# Side-chain edits in a minibinder against a STAS/SEC14 domain-containing protein

Target, a STAS/SEC14 domain-containing protein from Carboxylicivirga: MDKSTISNTKKQHMTSYAFINNILHVSIEGAATIYDLYDFLDEIGSLDTLPEELKVFYDLRNAQLDLRLDEINVLSKKAEEKTLQCKSVKTAFCVVDPKITAYTMLFSWLPENSKIKREQFSTKEAAIKWLNAD

Starting binder: EEEEEDEELAIRLARFLSEARERKKKPDHELIRRFREAIKDSENAPLLNAVLDRVEERMDKEDQ

Co-folded model of the target and the binder:
Amino acid sequence: MDKSTISNTKKQHMTSYAFINNILHVSIEGAATIYDLYDFLDEIGSLDTLPEELKVFYDLRNAQLDLRLDEINVLSKKAEEKTLQCKSVKTAFCVVDPKITAYTMLFSWLPENSKIKREQFSTKEAAIKWLNAD
Amino acid sequence: EEEEEDEELAIRLARFLSEARERKKKPDHELIRRFREAIKDSENAPLLNAVLDRVEERMDKEDQ
């Protein structure tokens, strides 16, 4: 199986993703709206090849998430809905901006299902280490 | 209704959550009550209260 980078730059320059060593790496650059994130989640949710134990790394260090607070709860439920086929979902956010850090922190506390874990990190190395733990 | 005020409250809550996790300090129920009162009239109350509910659940377990 080729390790491939799927480019979504045609759709917009803000979101790209690839599976690397059993981790879904997502990079968001520039301004992303809730609709951009819905499109990404819809695409991921339609994949037949998601592993049972999904591990996601979001690189948000160059992102400007153009989200309202009231969109965080809806986004959390959408993310959960689109990954229901997985037995567990571990998500690490690499963040530097205080607002994005706060939004991802709130996002991390919302799930009621203990099979969903979300955490924030200031470096990619720490995030990857956490995702690979257990 | 000012989005900036809700955003500041969310940031304050997120910082509180980060400090509680890092220091193992116990948040108290009075602080939670003050957050709930500050967000009472906010359009974002459902989100912020849901987060506060999760915090309180964890506090109650740790107080036992």
């Amino acid at each position: 199986m080729d390790k491939s980078t799927i480019s979504n730059t045609k759709k917009q320059h803000m979101t790209s993703y690839a599976f690397i060593n059993n981790i879904l790496h997502v990079s968001i650059e520039g301004a992303a709206t809730i609709y951009d994130l819905y499109d990404f989640l819809d695409e991921i949710g339609s994949l037949d090849t998601l592993p049972e134990e999904l591990k996601v790394f979001y690189d948000l260090r160059n992102a400007q998430l153009d989200l309202r607070l009231d969109e965080i709860n809806v986004l959390s439920k959408k993310a959960e809905e689109k990954t229901l086929q997985c037995k567990s979902v571990k998500t690490a956010f690499c963040v530097v901006d205080p607002k994005i850090t706060a939004y991802t922190m709130l996002f991390s506390w919302l799930p009621e299902n203990s099979k969903i874990k979300r955490e924030q990190f200031s470096t990619k190395e720490a995030a990857i280490k956490w995702l690979n733990a257990d | 209704e000012e989005e900036e005020e809700d955003e500041e409250l969310a940031i304050r809550l997120a910082r509180f959550l980060s400090e509680a996790r890092e220091r193992k300090k116990k948040p108290d129920h009075e602080l939670i009550r003050r957050f709930r009162e500050a967000i009472k009239d906010s359009e974002n109350a459902p989100l912020l209260n849901a987060v506060l509910d999760r915090v309180e659940e964890r506090m109650d377990k740790e107080d036992q």

All structures and binding effects described here were predicted by computation, and none was measured.

(1) Variant L17F/R58E bound more loosely in the prediction than the template (the best design so far, initially the starting binder). In the first binder helix, L17 had packed against target M105 and W109, and R58 in the third had also met W109. The variant could not be placed reliably. A bulkier ring at 17 or the reversed charge at 58 may have disturbed this packing.

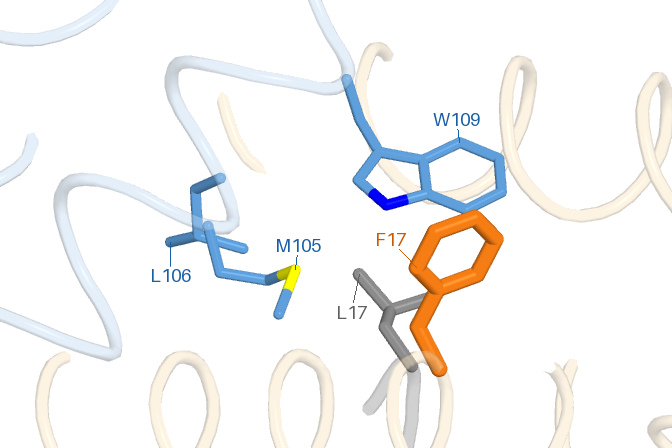
L17F overlaid on the template's pose near target M105, L106 and W109, with old side chains gray, new ones orange and target residues blue. Throughout, dashed lines are the polar contacts of just the one model drawn; the text follows the consensus of the predictions, so the two can differ.

(2) By the model's reckoning, L17A/R54I/R58Y was a much weaker binder than the template. All three original side chains had touched target W109, and R54 had formed a salt bridge with target E112. No dependable pose emerged, but alanine has less surface to bury than leucine, and isoleucine cannot pair with a carboxylate.

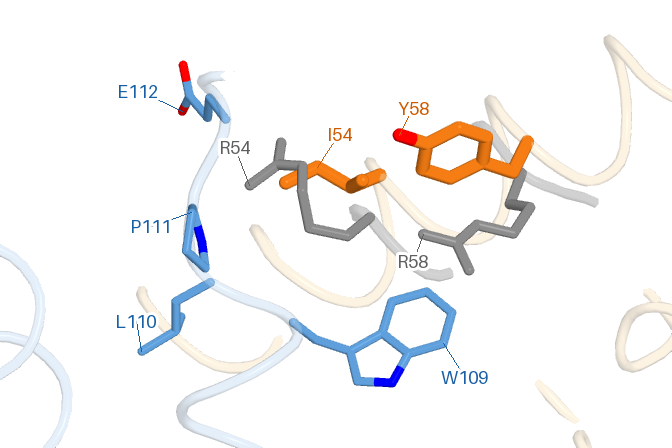
R54I and R58Y overlaid on the template's pose near target W109, L110, P111 and E112.

(3) Our model estimated that R21K/L31S/V55A left binding about unchanged. K21 kept the arginine's salt bridge to target E119 while moving from target M105 to W109. A55 still touched W109, and position 31, in the second helix, made no steady contact. Lysine thus appeared able to supply the positive charge, but the template was retained.

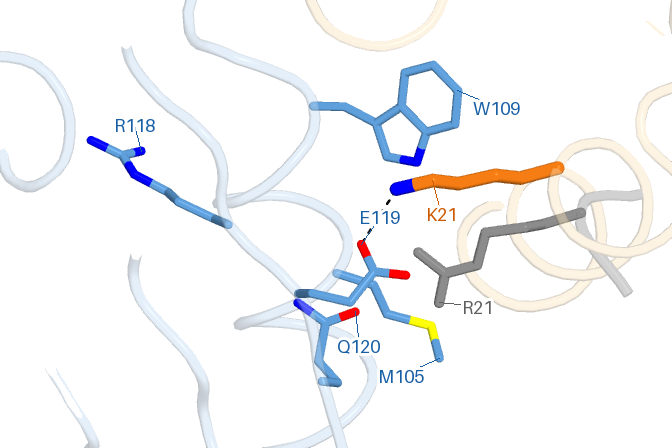
R21K beside target M105, W109 and E119.

(4) With E7S/R21Y/R58L, the predicted hold on the target was far looser. In the first helix, E7 had paired with target K99 and hydrogen-bonded to Y103, while R21 had paired with target E119. R58 had rested on target W109. The new pose was uncertain, though neither serine nor tyrosine could have preserved those salt bridges.

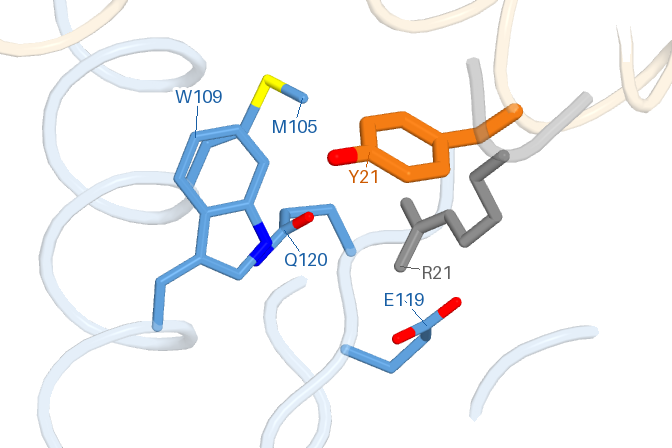
R21Y beside target M105, W109 and E119.

(5) A10L/K25A/E57R/D63A was computed to be a stronger binder and became the template. In the first helix, A10 had reached only target L69, whereas leucine also reached A102, Y103 and L106, apparently filling a hydrophobic hollow. R57, in the third helix, added a salt bridge to target E112. Positions 25 and 63 stayed off the interface. Either gain could have offset the loss of binder E7's salt bridge and hydrogen bond.

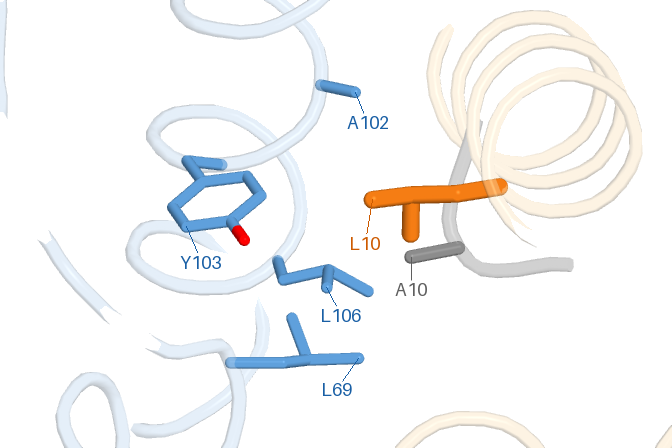
A10L among target L69, A102, Y103 and L106.

(6) The model estimated that L13S/A14L/V51E greatly diminished binding. L13 had only grazed target L106, but A14 had lain against target A102 and M105, and V51, in the third helix, against L106, W109 and L110. No trustworthy pose was obtained. Crowding at 14 and a charge in the nonpolar surroundings of 51 were both plausible causes.

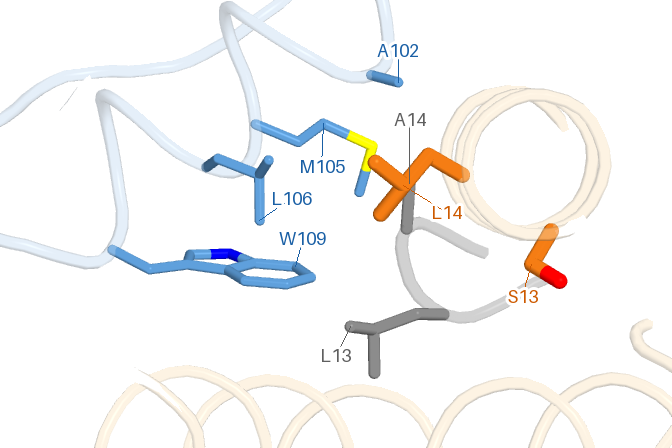
A14L and L13S near target A102, M105, L106 and W109.

(7) For E7V/L10E, the modelled hold was much looser, and the binder's position was unresolved. E7 had by then only brushed target K99, while L10 had been nestled among target L69, A102, Y103 and L106. Burying a carboxylate there seemed the likelier penalty.

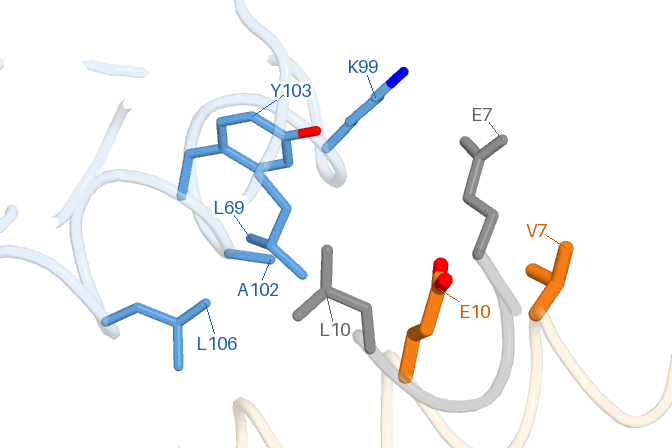
L10E and E7V overlaid on the template's pose near target L69, K99, A102, Y103 and L106.

(8) E7Q/R54G was predicted to be a far weaker binder than the template. R54 had hydrogen-bonded to the backbone of target L110 and P111 and lain against E112, whereas E7 had made little contact. The variant had no reliable pose. Glycine removed the side chain that made those bonds and may also have destabilized the third helix.

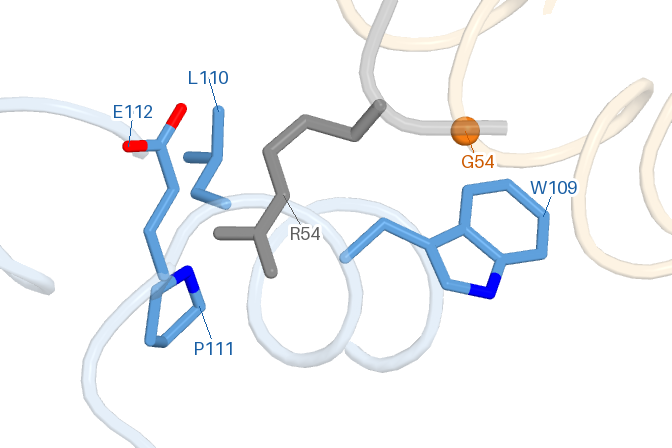
R54G beside target W109, L110, P111 and E112.

(9) Our model estimated that I11Y/S18A/A50Q boosted binding, and all three edits entered the template. In the first helix, I11 had touched only target P98, but the broader tyrosine covered K99 and A102 as well. A18 met target M105 as serine had, and Q50, in the third helix, came lightly against target N73 and L110. The added aromatic surface was a plausible, though not isolated, source of the gain.

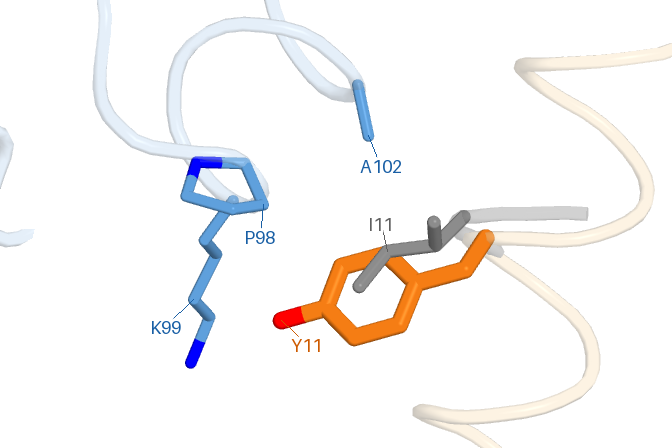
I11Y beside target P98, K99 and A102.

(10) L10A/A38E/Q50A loosened the computed hold. Alanine at 10 touched only target L69, giving up leucine's contacts with A102, Y103 and L106. A50 lost glutamine's light contacts, and position 38 remained away from the target. Binder L17 also lost a backbone hydrogen bond to target W109. The result again suggested that position 10 needed a sizeable hydrophobic side chain.

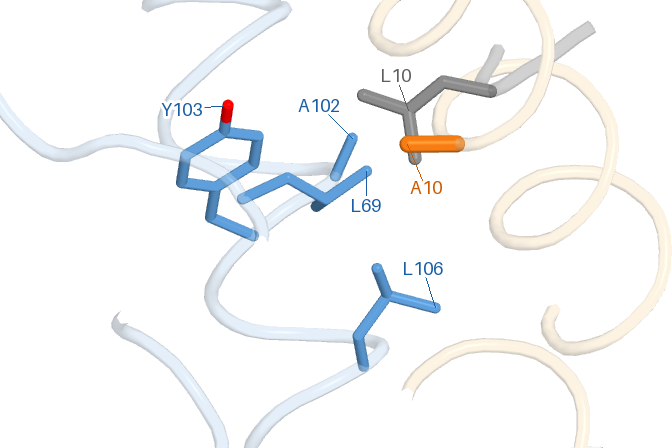
L10A among target L69, A102, Y103 and L106.

(11) By the model's reckoning, A14V/L47F/L48F was a weaker binder than the template. V14 added a contact with target L106. In the third helix, F47 exchanged target L110 for I72 and L106, and F48 moved from L106 to L69. However, binder N44 lost its hydrogen bond to the target D70 backbone, and binder V51 left target W109. The combined bulk may have shifted the helices from their seat.

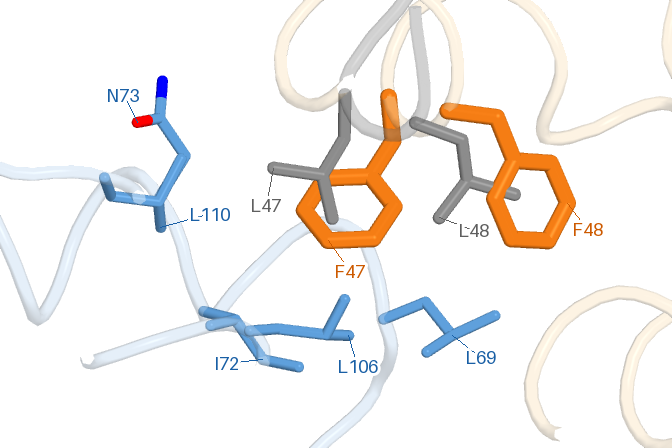
L47F and L48F near target L69, I72, N73, L106 and L110.

(12) Y11W/A14Q/A18L was estimated to diminish binding sharply. Y11 had covered target P98, K99 and A102, and both alanines had lain against target M105. No pose could be assigned with confidence. All three edits enlarged the contact face of the first helix, which may have kept it from approaching closely.

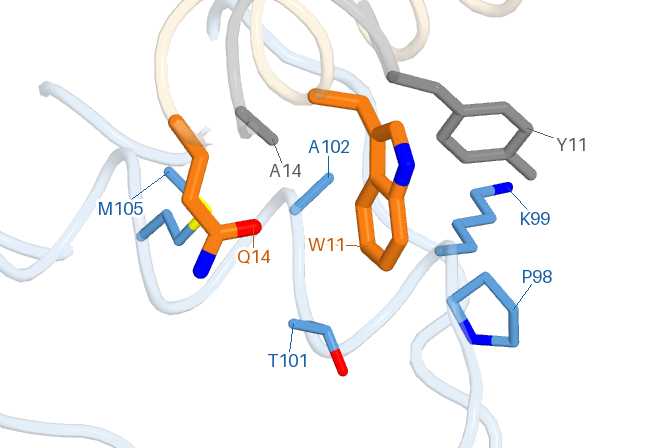
Y11W and A14Q near target P98, K99, A102 and M105.

(13) R21K/L48F tightened the predicted hold and was carried forward. R21 had touched target M105, W109 and E119, with a salt bridge to E119 and a hydrogen bond to Q120. K21 still touched W109 and E119, but bonded instead to the backbone of target S108 and R118. F48 again moved from target L106 to L69, and binder Q50 gained a hydrogen bond to target N73. Both edits had appeared in variants that brought no gain, so their value seemed to depend on the accompanying residues.

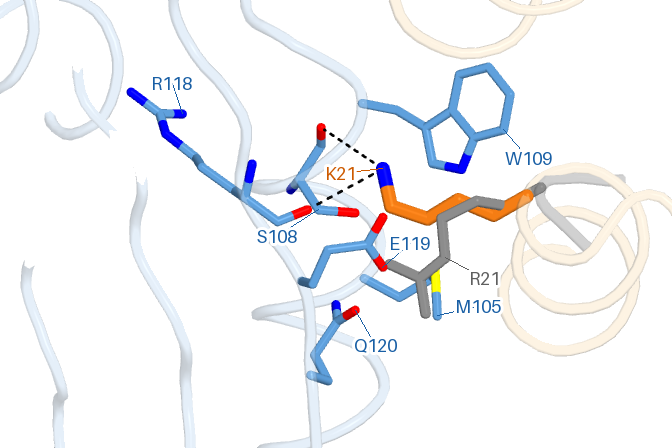
R21K near target S108, W109, R118, E119 and Q120.

(14) In the model, A20F/F48W/Q50Y/V55W was a much weaker binder than the template. A20 and V55 had both touched target W109, F48 had met target L69, and Q50 had bonded to target N73. The larger aromatic side chains may have overcrowded the interface, although no reliable pose was available to show where.

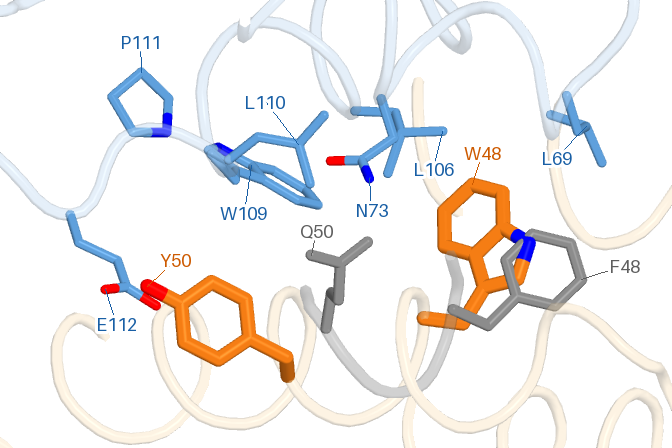
F48W and Q50Y near target L69, N73, L106, W109 and L110.

(15) Our model estimated that L17I/A18S/K21R/Q50E greatly diminished binding. I17 still packed on target M105 and W109 but lost the backbone hydrogen bond to W109, and S18 only grazed M105. R21 traded lysine's bonds to the target backbone for a salt bridge with E119, while E50 lost the bond to target N73. These hydrogen-bond losses may together have accounted for the decline.

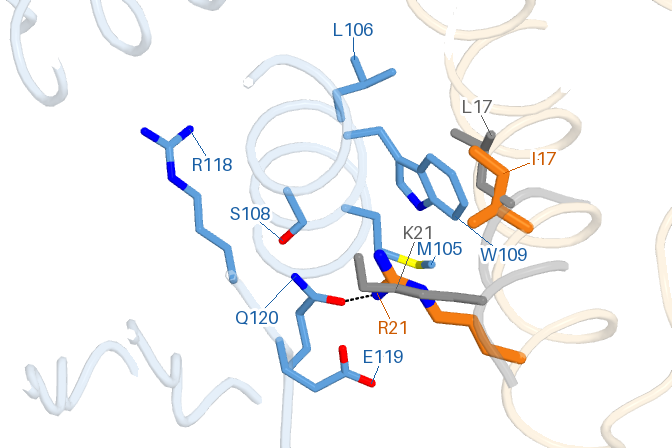
K21R and L17I near target M105, S108, W109, R118 and E119.

(16) With E7Y/A14V/V51T, the computed hold was far looser. Y7 gained packing on target K99 and a hydrogen bond to Y103, and V14 kept alanine's partners. T51, however, lost target L110 and placed a hydroxyl beside L106 and W109. Binder Y11, L17 and A18 each lost an interaction too. Polarity at 51 or bulk at 14 may have outweighed the new contacts.

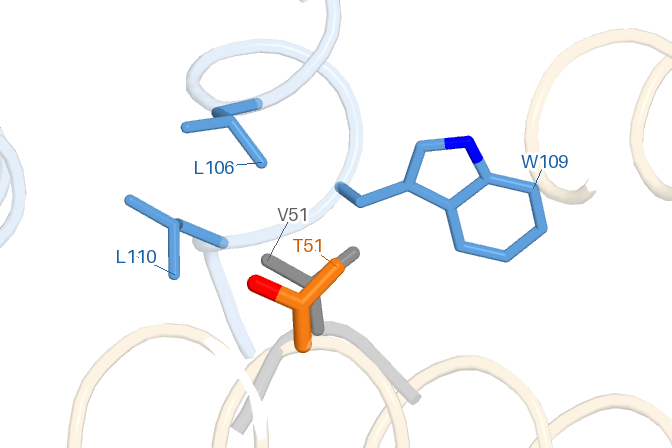
V51T beside target L106, W109 and L110.

(17) E2S/L13V/S42A was predicted to be a stronger binder and became the template. Positions 2 and 42 made no steady contact, and V13 only skimmed target L106, as leucine had. Elsewhere, binder K21 gained a salt bridge to target E119 and binder L47 reached L106, while F48 left target L69. The contacts at the edited positions did not explain the improvement.

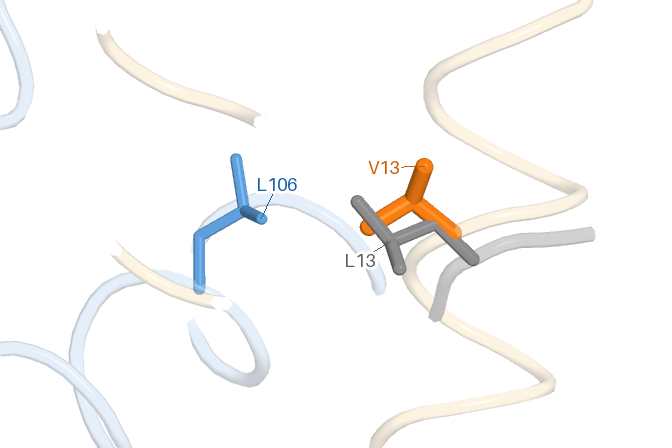
L13V beside target L106.

Variant 17 was the best overall, with a confidently modelled interface and far stronger predicted binding than the starting design. It combined the edits of variants 5, 9, 13 and 17.

Final binder: ESEEEDEELLYRVARFLAEAKERKAKPDHELIRRFREAIKDAENAPLFNQVLDRVERRMDKEAQ

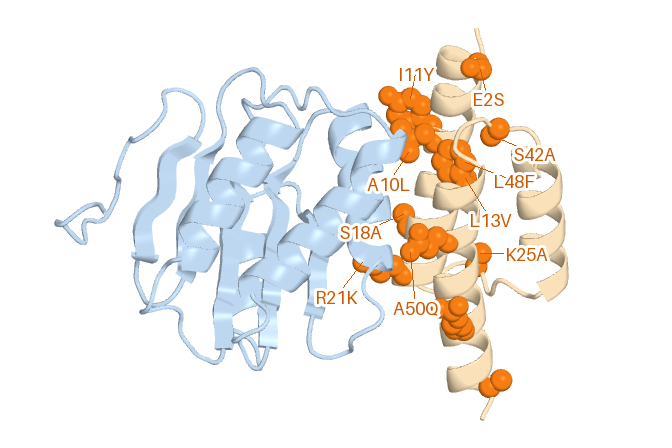
The final complex, with the target pale blue, the binder pale orange and side chains that differ from the start as orange spheres.

The predictions favored a closely fitted hydrophobic face on the first and third binder helices. Leucine suited position 10, against target L69, A102, Y103 and L106, and tyrosine suited position 11, over target P98, K99 and A102. Small alanines at 14 and 18 accommodated target M105. Binder L17, A20, V51 and V55 surrounded target W109, while L47 covered target L69, L106 and L110.

Around this face, the favored polar groups were binder K21 near target S108, R118 and E119, arginines at 54, 57 and 58 along target W109 and E112, Q50 at target N73, and loop residue N44 at the target D70 backbone.

The predictions argued against enlarging position 14, placing polar side chains at 10 or 51, replacing L17, R54 or R58, and adding several bulky residues at once. Every variant that altered E7 also fared poorly, despite that residue's faint contact in later templates. Because edits were always tested in groups, these preferences remained inferences about individual positions.